Researcher: The target is the bacterial osmotically inducible protein OsmC: MGSFKVSFPGNKKVDVAFQNFEIKTDQSVKNGGDETAPEPFAVFLSSLAACAGIYAKSFCDTRNLSTENMQLFLDVSFKKGQSHMEEIKIRLHVDSNFPEKYIKPIIKAMEGCAVKNQLHPDIRTDTSVIYPDQG

The starting design is a 91-residue minibinder: SPYIEELSPEEREVAELIVEFLALEPGDEEFLRELIEAVRRHVESGEDVEEAFRRILERHDGFSEFEVLAFFAGYAEELRRALERMRRREQ

Co-folded model of the target and the binder:
């Protein structure tokens, strides 16, 4: 993968370069930043969401299922007094035509994300598929 | 599939997980046979089953490395139990 190079372009901004890519981070105004980019923890959560997303996308491509109307949401919760997440929820919203036979397998695909395997085992994960009229 | 009915109960358990995950149809019988043979070699001789699946899936258009990773990580507990039963039956 190569080295991740950190730079400090000003105030609370911290940028990370690797390969031919760059990720920008900042802090909220409340935390003394300029709110110009996500905080580092939000970038971390984004990687979990993107990982679940590419697994769902690959699942669909293999089975000729459209992702045009698909939306994936990742939400996290914390227990008071703990420095780590308590639970990660992944919810995949599908259209009404999504075949029921694929519900369990696409959940398994998203749960197969390698980033999840790097997490502390006490962090729970809950992955579900949501149809449009099920609130 | 008629092939699944020919399998031992322990092998059928694994085959049913494969069929569910890959959404295999009756016309995919040869593909399923290849995957079950890889499972058998793993149980019999310790061959790396994930690598064997990767090689088999590479020969079939539309399947990717994500399928191998997702299957073995997502079904890990079910697979561990089924493979244990196959090992006990072989001995």
């Amino acid at each position: 993968m190569g080295s991740f190079k950190v730079s400090f372009p000003g105030n609370k901004k911290v940028d990370v370069a690797f390969q031919n890519f760059e990720i920008k981070t900042d802090q909220s105004v409340k935390n003394g930043g300029d709110e110009t980019a996500p905080e580092p923890f939000a970038v971390f959560l984004s990687s979990l969401a993107a990982c679940a997303g590419i697994y769902a996308k690959s699942f669909c491509d293999t089975r000729n299922l459209s992702t045009e109307n698909m939306q994936l949401f990742l939400d996290v919760s914390f227990k008071k007094g703990q420095s780590h997440m308590e639970e990660i929820k992944i919810r995949l919203h599908v259209d009404s035509n999504f075949p029921e036979k694929y519900i369990k397998p696409i959940i398994k695909a998203m749960e197969g994300c390698a980033v999840k395997n790097q997490l502390h085992p006490d962090i729970r994960t809950d992955t579900s598929v949501i149809y449009p009229d099920q609130g | 599939s008629p092939y699944i009915e020919e399998l031992s109960p322990e092998e059928r358990e694994v085959a049913e997980l494969i069929v569910e995950f890959l959404a295999l149809e009756p016309g995919d019988e040869e593909f399923l046979r290849e995957l079950i043979e890889a499972v058998r070699r793993h149980v019999e001789s310790g061959e790396d089953v994930e690598e064997a699946f990767r090689r088999i899936l590479e020969r079939h258009d539309g399947f990717s490395e994500f399928e191998v990773l997702a299957f073995f990580a997502g079904y890990a507990e079910e697979l561990r139990r089924a493979l244990e039963r196959m090992r006990r039956r072989e001995q």

How does it sit?

Modeller: It lies against a helical surface of OsmC. The binder's fifth helix runs from target Tyr55 and Arg63 across to Lys108, its second helix meets target Lys104 and Pro105, and a loop reaches target Ser58 and Thr62. All structures and binding effects here are computed, with nothing measured experimentally.

Researcher: Binder Glu67, in the fifth helix, rests against target Thr62, hydrogen-bonds to it and forms a salt bridge with target Arg63. What does E67W do?

Modeller: It is predicted to diminish binding sharply. The mutant has no reliable placement, so its contacts are unknown. Presumably a bulky, neutral ring is a poor substitute for a carboxylate beside arginine.

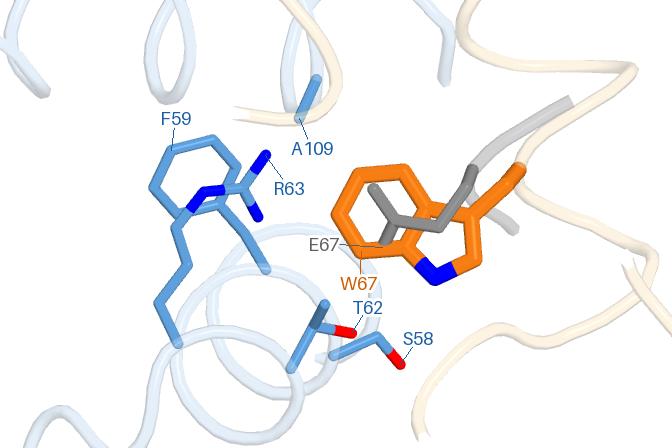
E67W, with the old side chain gray, the new one orange, and target Ser58, Phe59, Thr62, Arg63 and Ala109 blue. In every panel, a dashed line is a polar contact in that particular model; only those that persist from model to model count as bonds in the text.

Researcher: Further along that helix, binder Ala73 sits against target Gly112. What about A73G?

Modeller: This mutant comes out ahead in the prediction and becomes the parent sequence. Gly73 only grazes target Gly112. Removing the methyl group may let the helices settle together more comfortably, despite glycine's usual cost to helix stability.

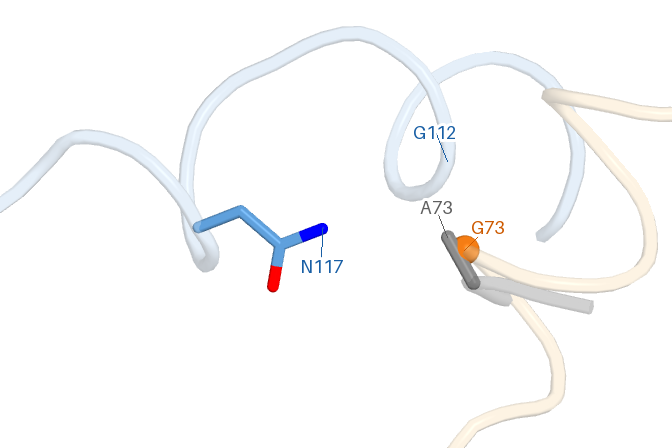
A73G beside target Gly112 and Asn117.

Researcher: How does E67I fare, replacing the glutamate that engages target Thr62 and Arg63?

Modeller: It scores below the parent sequence, and no binding arrangement emerges with confidence. Isoleucine's side chain can form neither a salt bridge nor a hydrogen bond, which probably contributes.

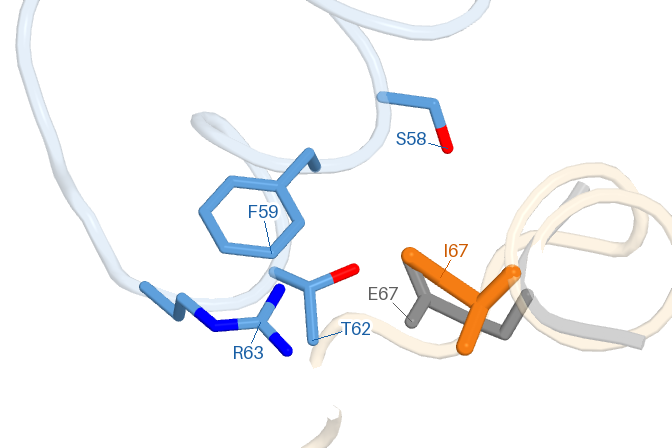
E67I with target Ser58, Phe59, Thr62 and Arg63.

Researcher: E67D/E90R changes that same glutamate along with binder Glu90, which has no lasting target contact. What happens?

Modeller: The pair is predicted to be neutral and is not kept. Asp67 retains the salt bridge to target Arg63 but loses the Thr62 contacts, while binder Arg90 finds no steady partner. Keeping the negative charge may suffice here, although the two effects cannot be separated.

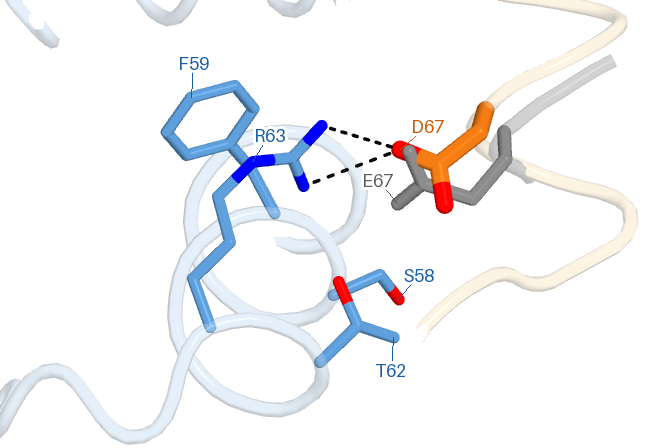
E67D near target Ser58, Phe59, Thr62 and Arg63.

Researcher: Binder Phe66, in the fifth helix, nestles against target Ile54, Tyr55 and Ser58. What follows from F66D?

Modeller: The modelled interaction gets weaker. Asp66 touches and hydrogen-bonds to target Ser58 but leaves Ile54 and Tyr55. A polar bond apparently cannot repay the loss of a ring covering that hydrophobic patch.

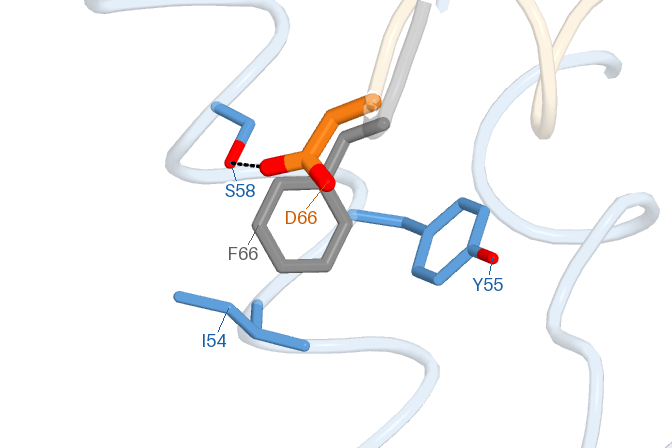
F66D with target Ile54, Tyr55 and Ser58.

Researcher: Binder Ala23, in a loop, contacts target Tyr102, and binder Leu69, in the fifth helix, leans on target Tyr55. What about A23G/L69S?

Modeller: Together they are predicted to boost binding, so both join A73G in the parent sequence. Ser69 stays against target Tyr55 and adds a hydrogen bond to it, while Gly23 hardly reaches Tyr102. Binder Glu67 loses its hydrogen bond to target Thr62. The new bond to tyrosine is a plausible benefit, but neither change can be credited alone.

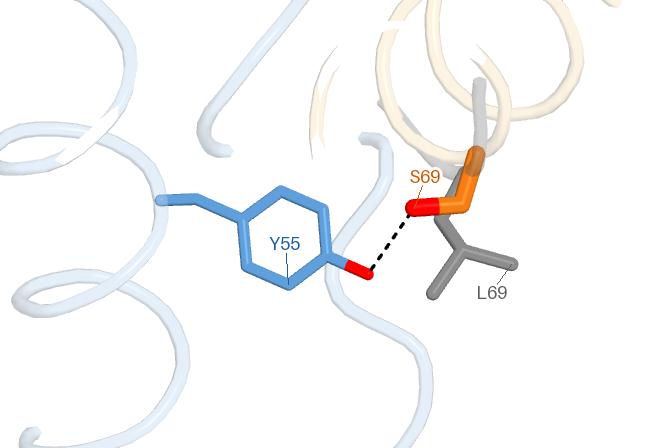
L69S beside target Tyr55.

Researcher: In the binder's loop, Phe63 now only brushes target Thr62. Does F63Y matter?

Modeller: The prediction is essentially unchanged, and phenylalanine stays. Tyr63 makes fuller contact with target Thr62, but that seems to add little.

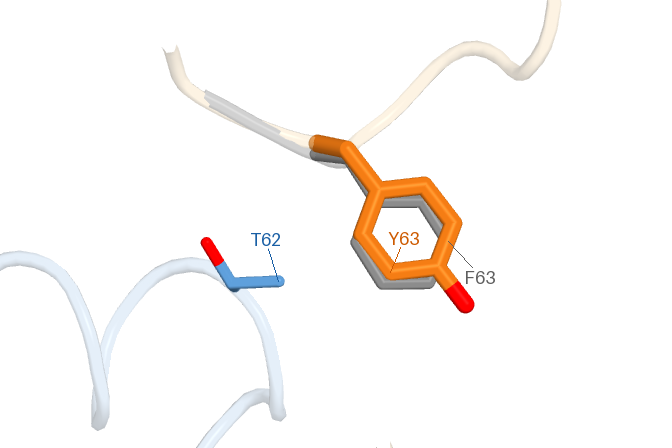
F63Y next to target Thr62.

Researcher: Its neighbour, binder Gly62, has a backbone hydrogen bond with target Thr62. How does G62I do?

Modeller: The modelled interaction gets stronger, and G62I enters the parent sequence. Ile62 lies against target Thr62 in place of the backbone bond, and binder Glu67 no longer rests on that threonine. The branched hydrocarbon may cover the threonine's nonpolar surface as glycine cannot.

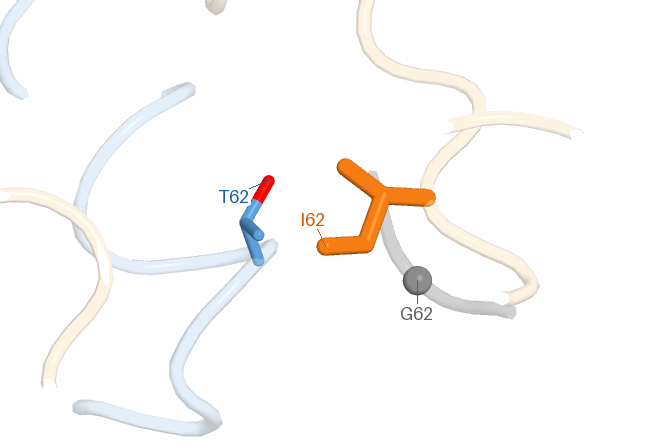
G62I with target Thr62.

Researcher: In the second helix, binder Glu20 touches target Lys104 and Pro105 and forms a salt bridge with the lysine. What does E20V give?

Modeller: It is predicted to be strongly deleterious. Val20 keeps only the Pro105 contact. Elsewhere, binder Ser64 loses its hydrogen bond to target Ser58, and binder Glu67 returns to target Thr62. Valine likely lacks both the reach and the charge that the lysine calls for.

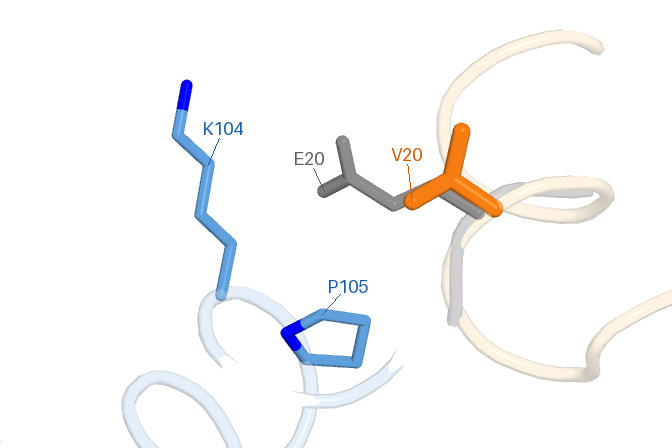
E20V beside target Lys104 and Pro105.

Researcher: Next to it, binder Phe21 fits against target Phe59, Pro105 and Ala109, with a backbone hydrogen bond to Arg63. And F21L?

Modeller: That mutant falls far behind in the prediction and cannot be placed reliably. Leucine is hydrophobic too, so the ring's size and flat shape probably matter for spanning these residues.

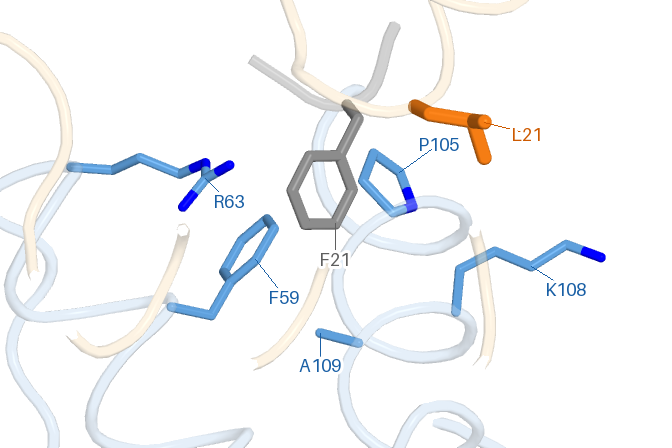
F21L laid onto the earlier design's pose, with target Phe59, Arg63, Pro105, Lys108 and Ala109.

Researcher: E67T/S69Y replaces the binder's salt-bridge partner for target Arg63 and its hydrogen-bond partner for target Tyr55. What is the result?

Modeller: It scores far below the parent sequence. Thr67 merely skims target Thr62 and has no salt bridge, while Tyr69 contacts target Tyr55 without the hydrogen bond. Either polar loss could be responsible, or both.

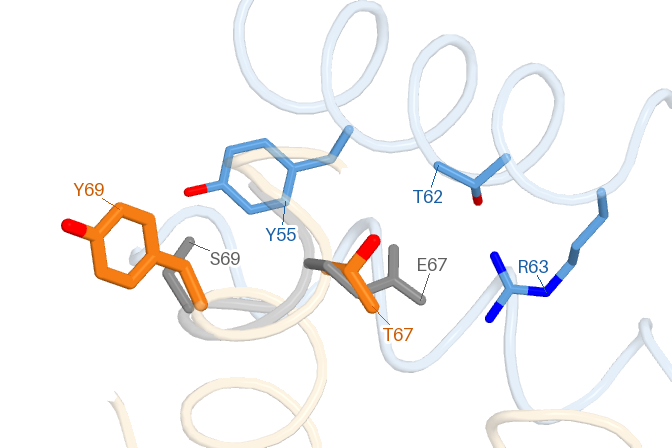
S69Y and E67T with target Tyr55, Thr62 and Arg63.

Researcher: Binder Ala70, in the fifth helix, is tucked against target Tyr55 and Ala109. What does A70F do?

Modeller: The modelled interaction becomes much weaker. Phe70 keeps those partners and adds target Ser58 and Phe59. However, binder Phe21 loses target Pro105 and Ala109, and binder Ser69 loses its hydrogen bond to Tyr55. The ring seems to gain its contacts by displacing its neighbours.

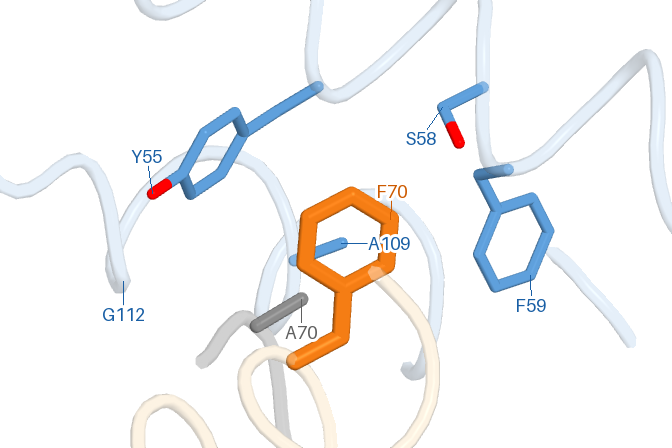
A70F among target Tyr55, Ser58, Phe59, Ala109 and Gly112.

Researcher: Binder Phe66 covers target Ile54, Tyr55 and Ser58, while binder Gly74, on the same helix, lightly touches target Lys108, Glu111 and Gly112. What about F66I/G74N?

Modeller: The pair is predicted to diminish binding greatly, leaving no trustworthy arrangement to inspect. Isoleucine may cover the patch poorly, or asparagine may crowd the target helix, but the cause is unresolved.

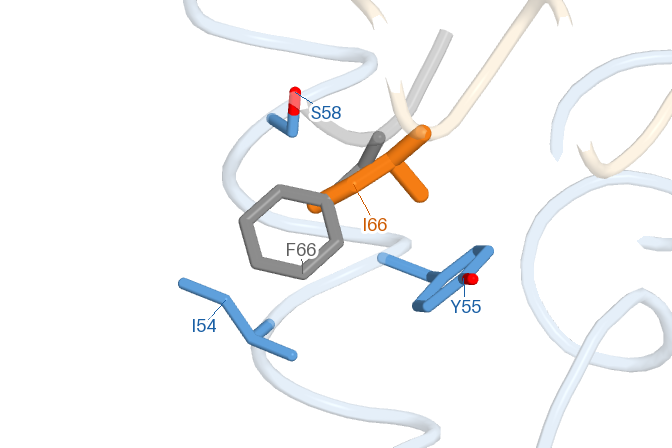
F66I with target Ile54, Tyr55 and Ser58.

Researcher: Back at the binder alanine beside target Tyr55 and Ala109, how does A70T compare?

Modeller: It comes out behind in the prediction. Thr70 holds target Ala109 but loses Tyr55. Binder Phe21 again parts from target Pro105 and Ala109, and binder Ser64 loses its bond to target Ser58. As with phenylalanine, extra bulk appears to unsettle the surroundings. In both mutants binder Glu67 regains contact with target Thr62, evidently without making up the difference.

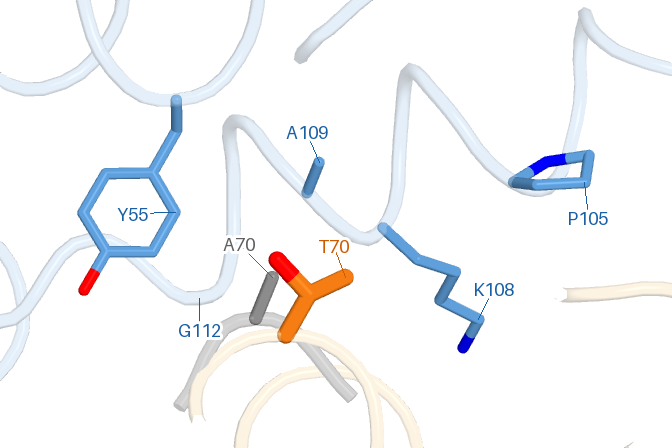
A70T near target Tyr55, Pro105, Lys108, Ala109 and Gly112.

Researcher: Binder Gly74 skirts target Lys108, Glu111 and Gly112, and binder Tyr75 lies along that lysine. What happens with G74W/Y75W?

Modeller: Predicted binding drops steeply, and the mutant's position on the target is uncertain. Tryptophan may find no room where glycine sat, though replacing the tyrosine could also contribute.

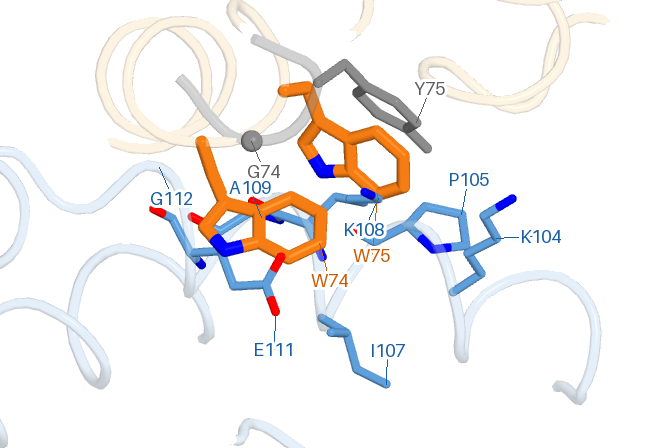
G74W and Y75W laid onto the earlier design's pose, with target residues including Lys104, Lys108, Glu111 and Gly112.

Researcher: And E67F/A70R, changing the glutamate paired with target Arg63 and the alanine against target Tyr55 and Ala109?

Modeller: This combination is predicted to be highly deleterious, with no dependable model of the complex. It removes the carboxylate and puts a long, charged side chain into an apparently tight space. Both are plausible costs, given the single changes at these positions.

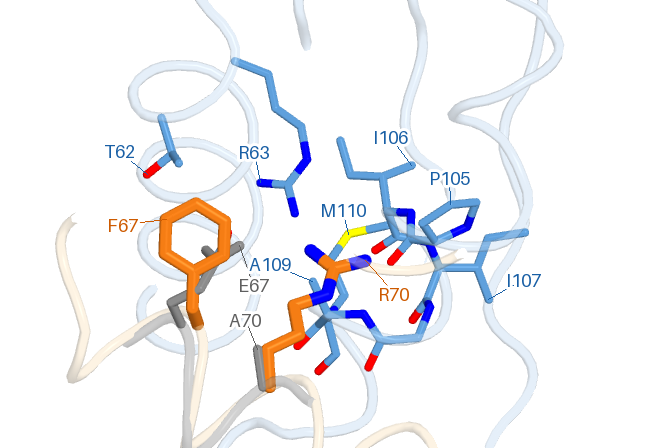
A70R and E67F laid onto the earlier design's pose, with target residues including Tyr55, Thr62, Arg63 and Ala109.

Researcher: E20I/F66M alters the glutamate at target Lys104 and Pro105 and the ring over target Ile54, Tyr55 and Ser58. How does it fare?

Modeller: It ends up far behind the parent sequence in the prediction. Ile20 keeps target Pro105 but loses Lys104, and Met66 keeps target Ile54 and Ser58 but loses Tyr55. Those losses seem to outweigh a regained contact from binder Glu67 to target Thr62 and a backbone hydrogen bond from binder Gly74 to target Lys108. Each change's share is unknown.

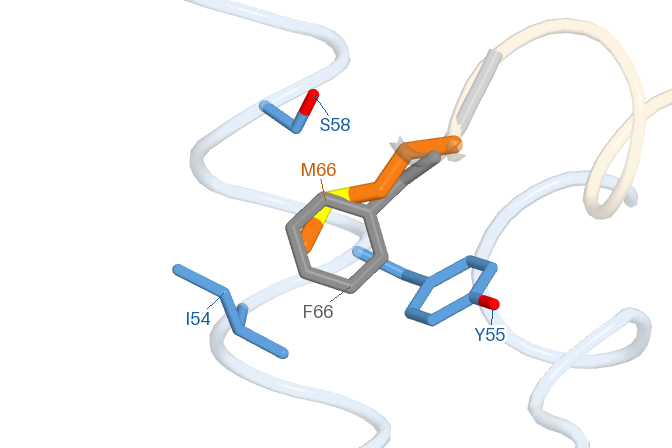
F66M beside target Ile54, Tyr55 and Ser58.

Researcher: Binder Glu67 currently has just its salt bridge to target Arg63. What does E67D do alone?

Modeller: It scores far below the parent sequence. Asp67 keeps the salt bridge and even adds a hydrogen bond to target Thr62, so the contacts do not explain the result. E67D/E90R is neutral in an earlier parent sequence, and the difference could lie in E90R or in the changes adopted since.

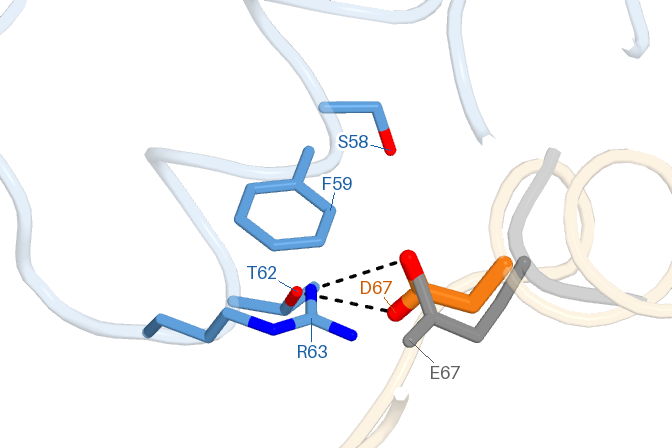
E67D with target Ser58, Phe59, Thr62 and Arg63.

Researcher: Which design is best overall?

Modeller: The one carrying A23G/G62I/L69S/A73G, which scores far above the start and has a confidently predicted interface. Its sequence is: SPYIEELSPEEREVAELIVEFLGLEPGDEEFLRELIEAVRRHVESGEDVEEAFRRILERHDIFSEFEVSAFFGGYAEELRRALERMRRREQ

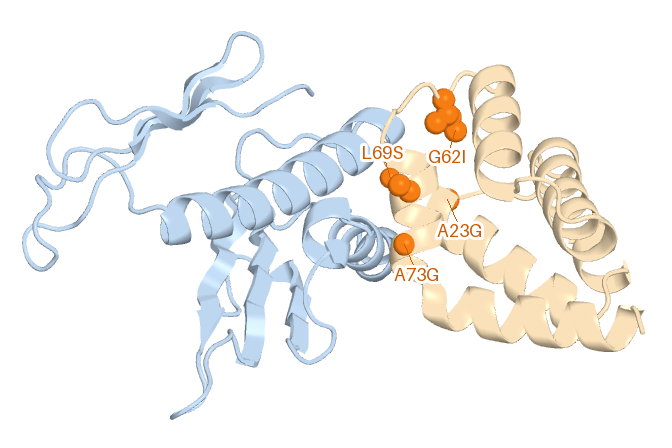
The whole final complex, with the target pale blue, the binder pale orange and the side chains that differ from the start as orange spheres.

Researcher: What does this target want from a binder?

Modeller: The predictions favor aromatic anchors flanked by acidic residues. Binder Phe21 spans target Phe59, Pro105 and Ala109, and binder Phe66 covers target Ile54, Tyr55 and Ser58. Binder Glu20 and Glu67 pair with target Lys104 and Arg63, respectively. Binder Glu78 forms a salt bridge with target Lys108, binder Tyr75 lies against that lysine, and binder Ser64 hydrogen-bonds to target Ser58, though no mutant isolates their contributions.

They also favor small residues where the fifth helix comes close to the target, alanine at binder position 70 and glycine at 73, along with isoleucine at 62 in the loop. Serine at 69 and glycine at 23 are supported as a pair.

The predictions argue against enlarging binder Ala70, giving up either anchor ring, or removing the charge at 20 or 67. Even aspartate is an unreliable substitute at 67. Bulk at binder position 74 also looks risky, although that evidence comes only from paired changes.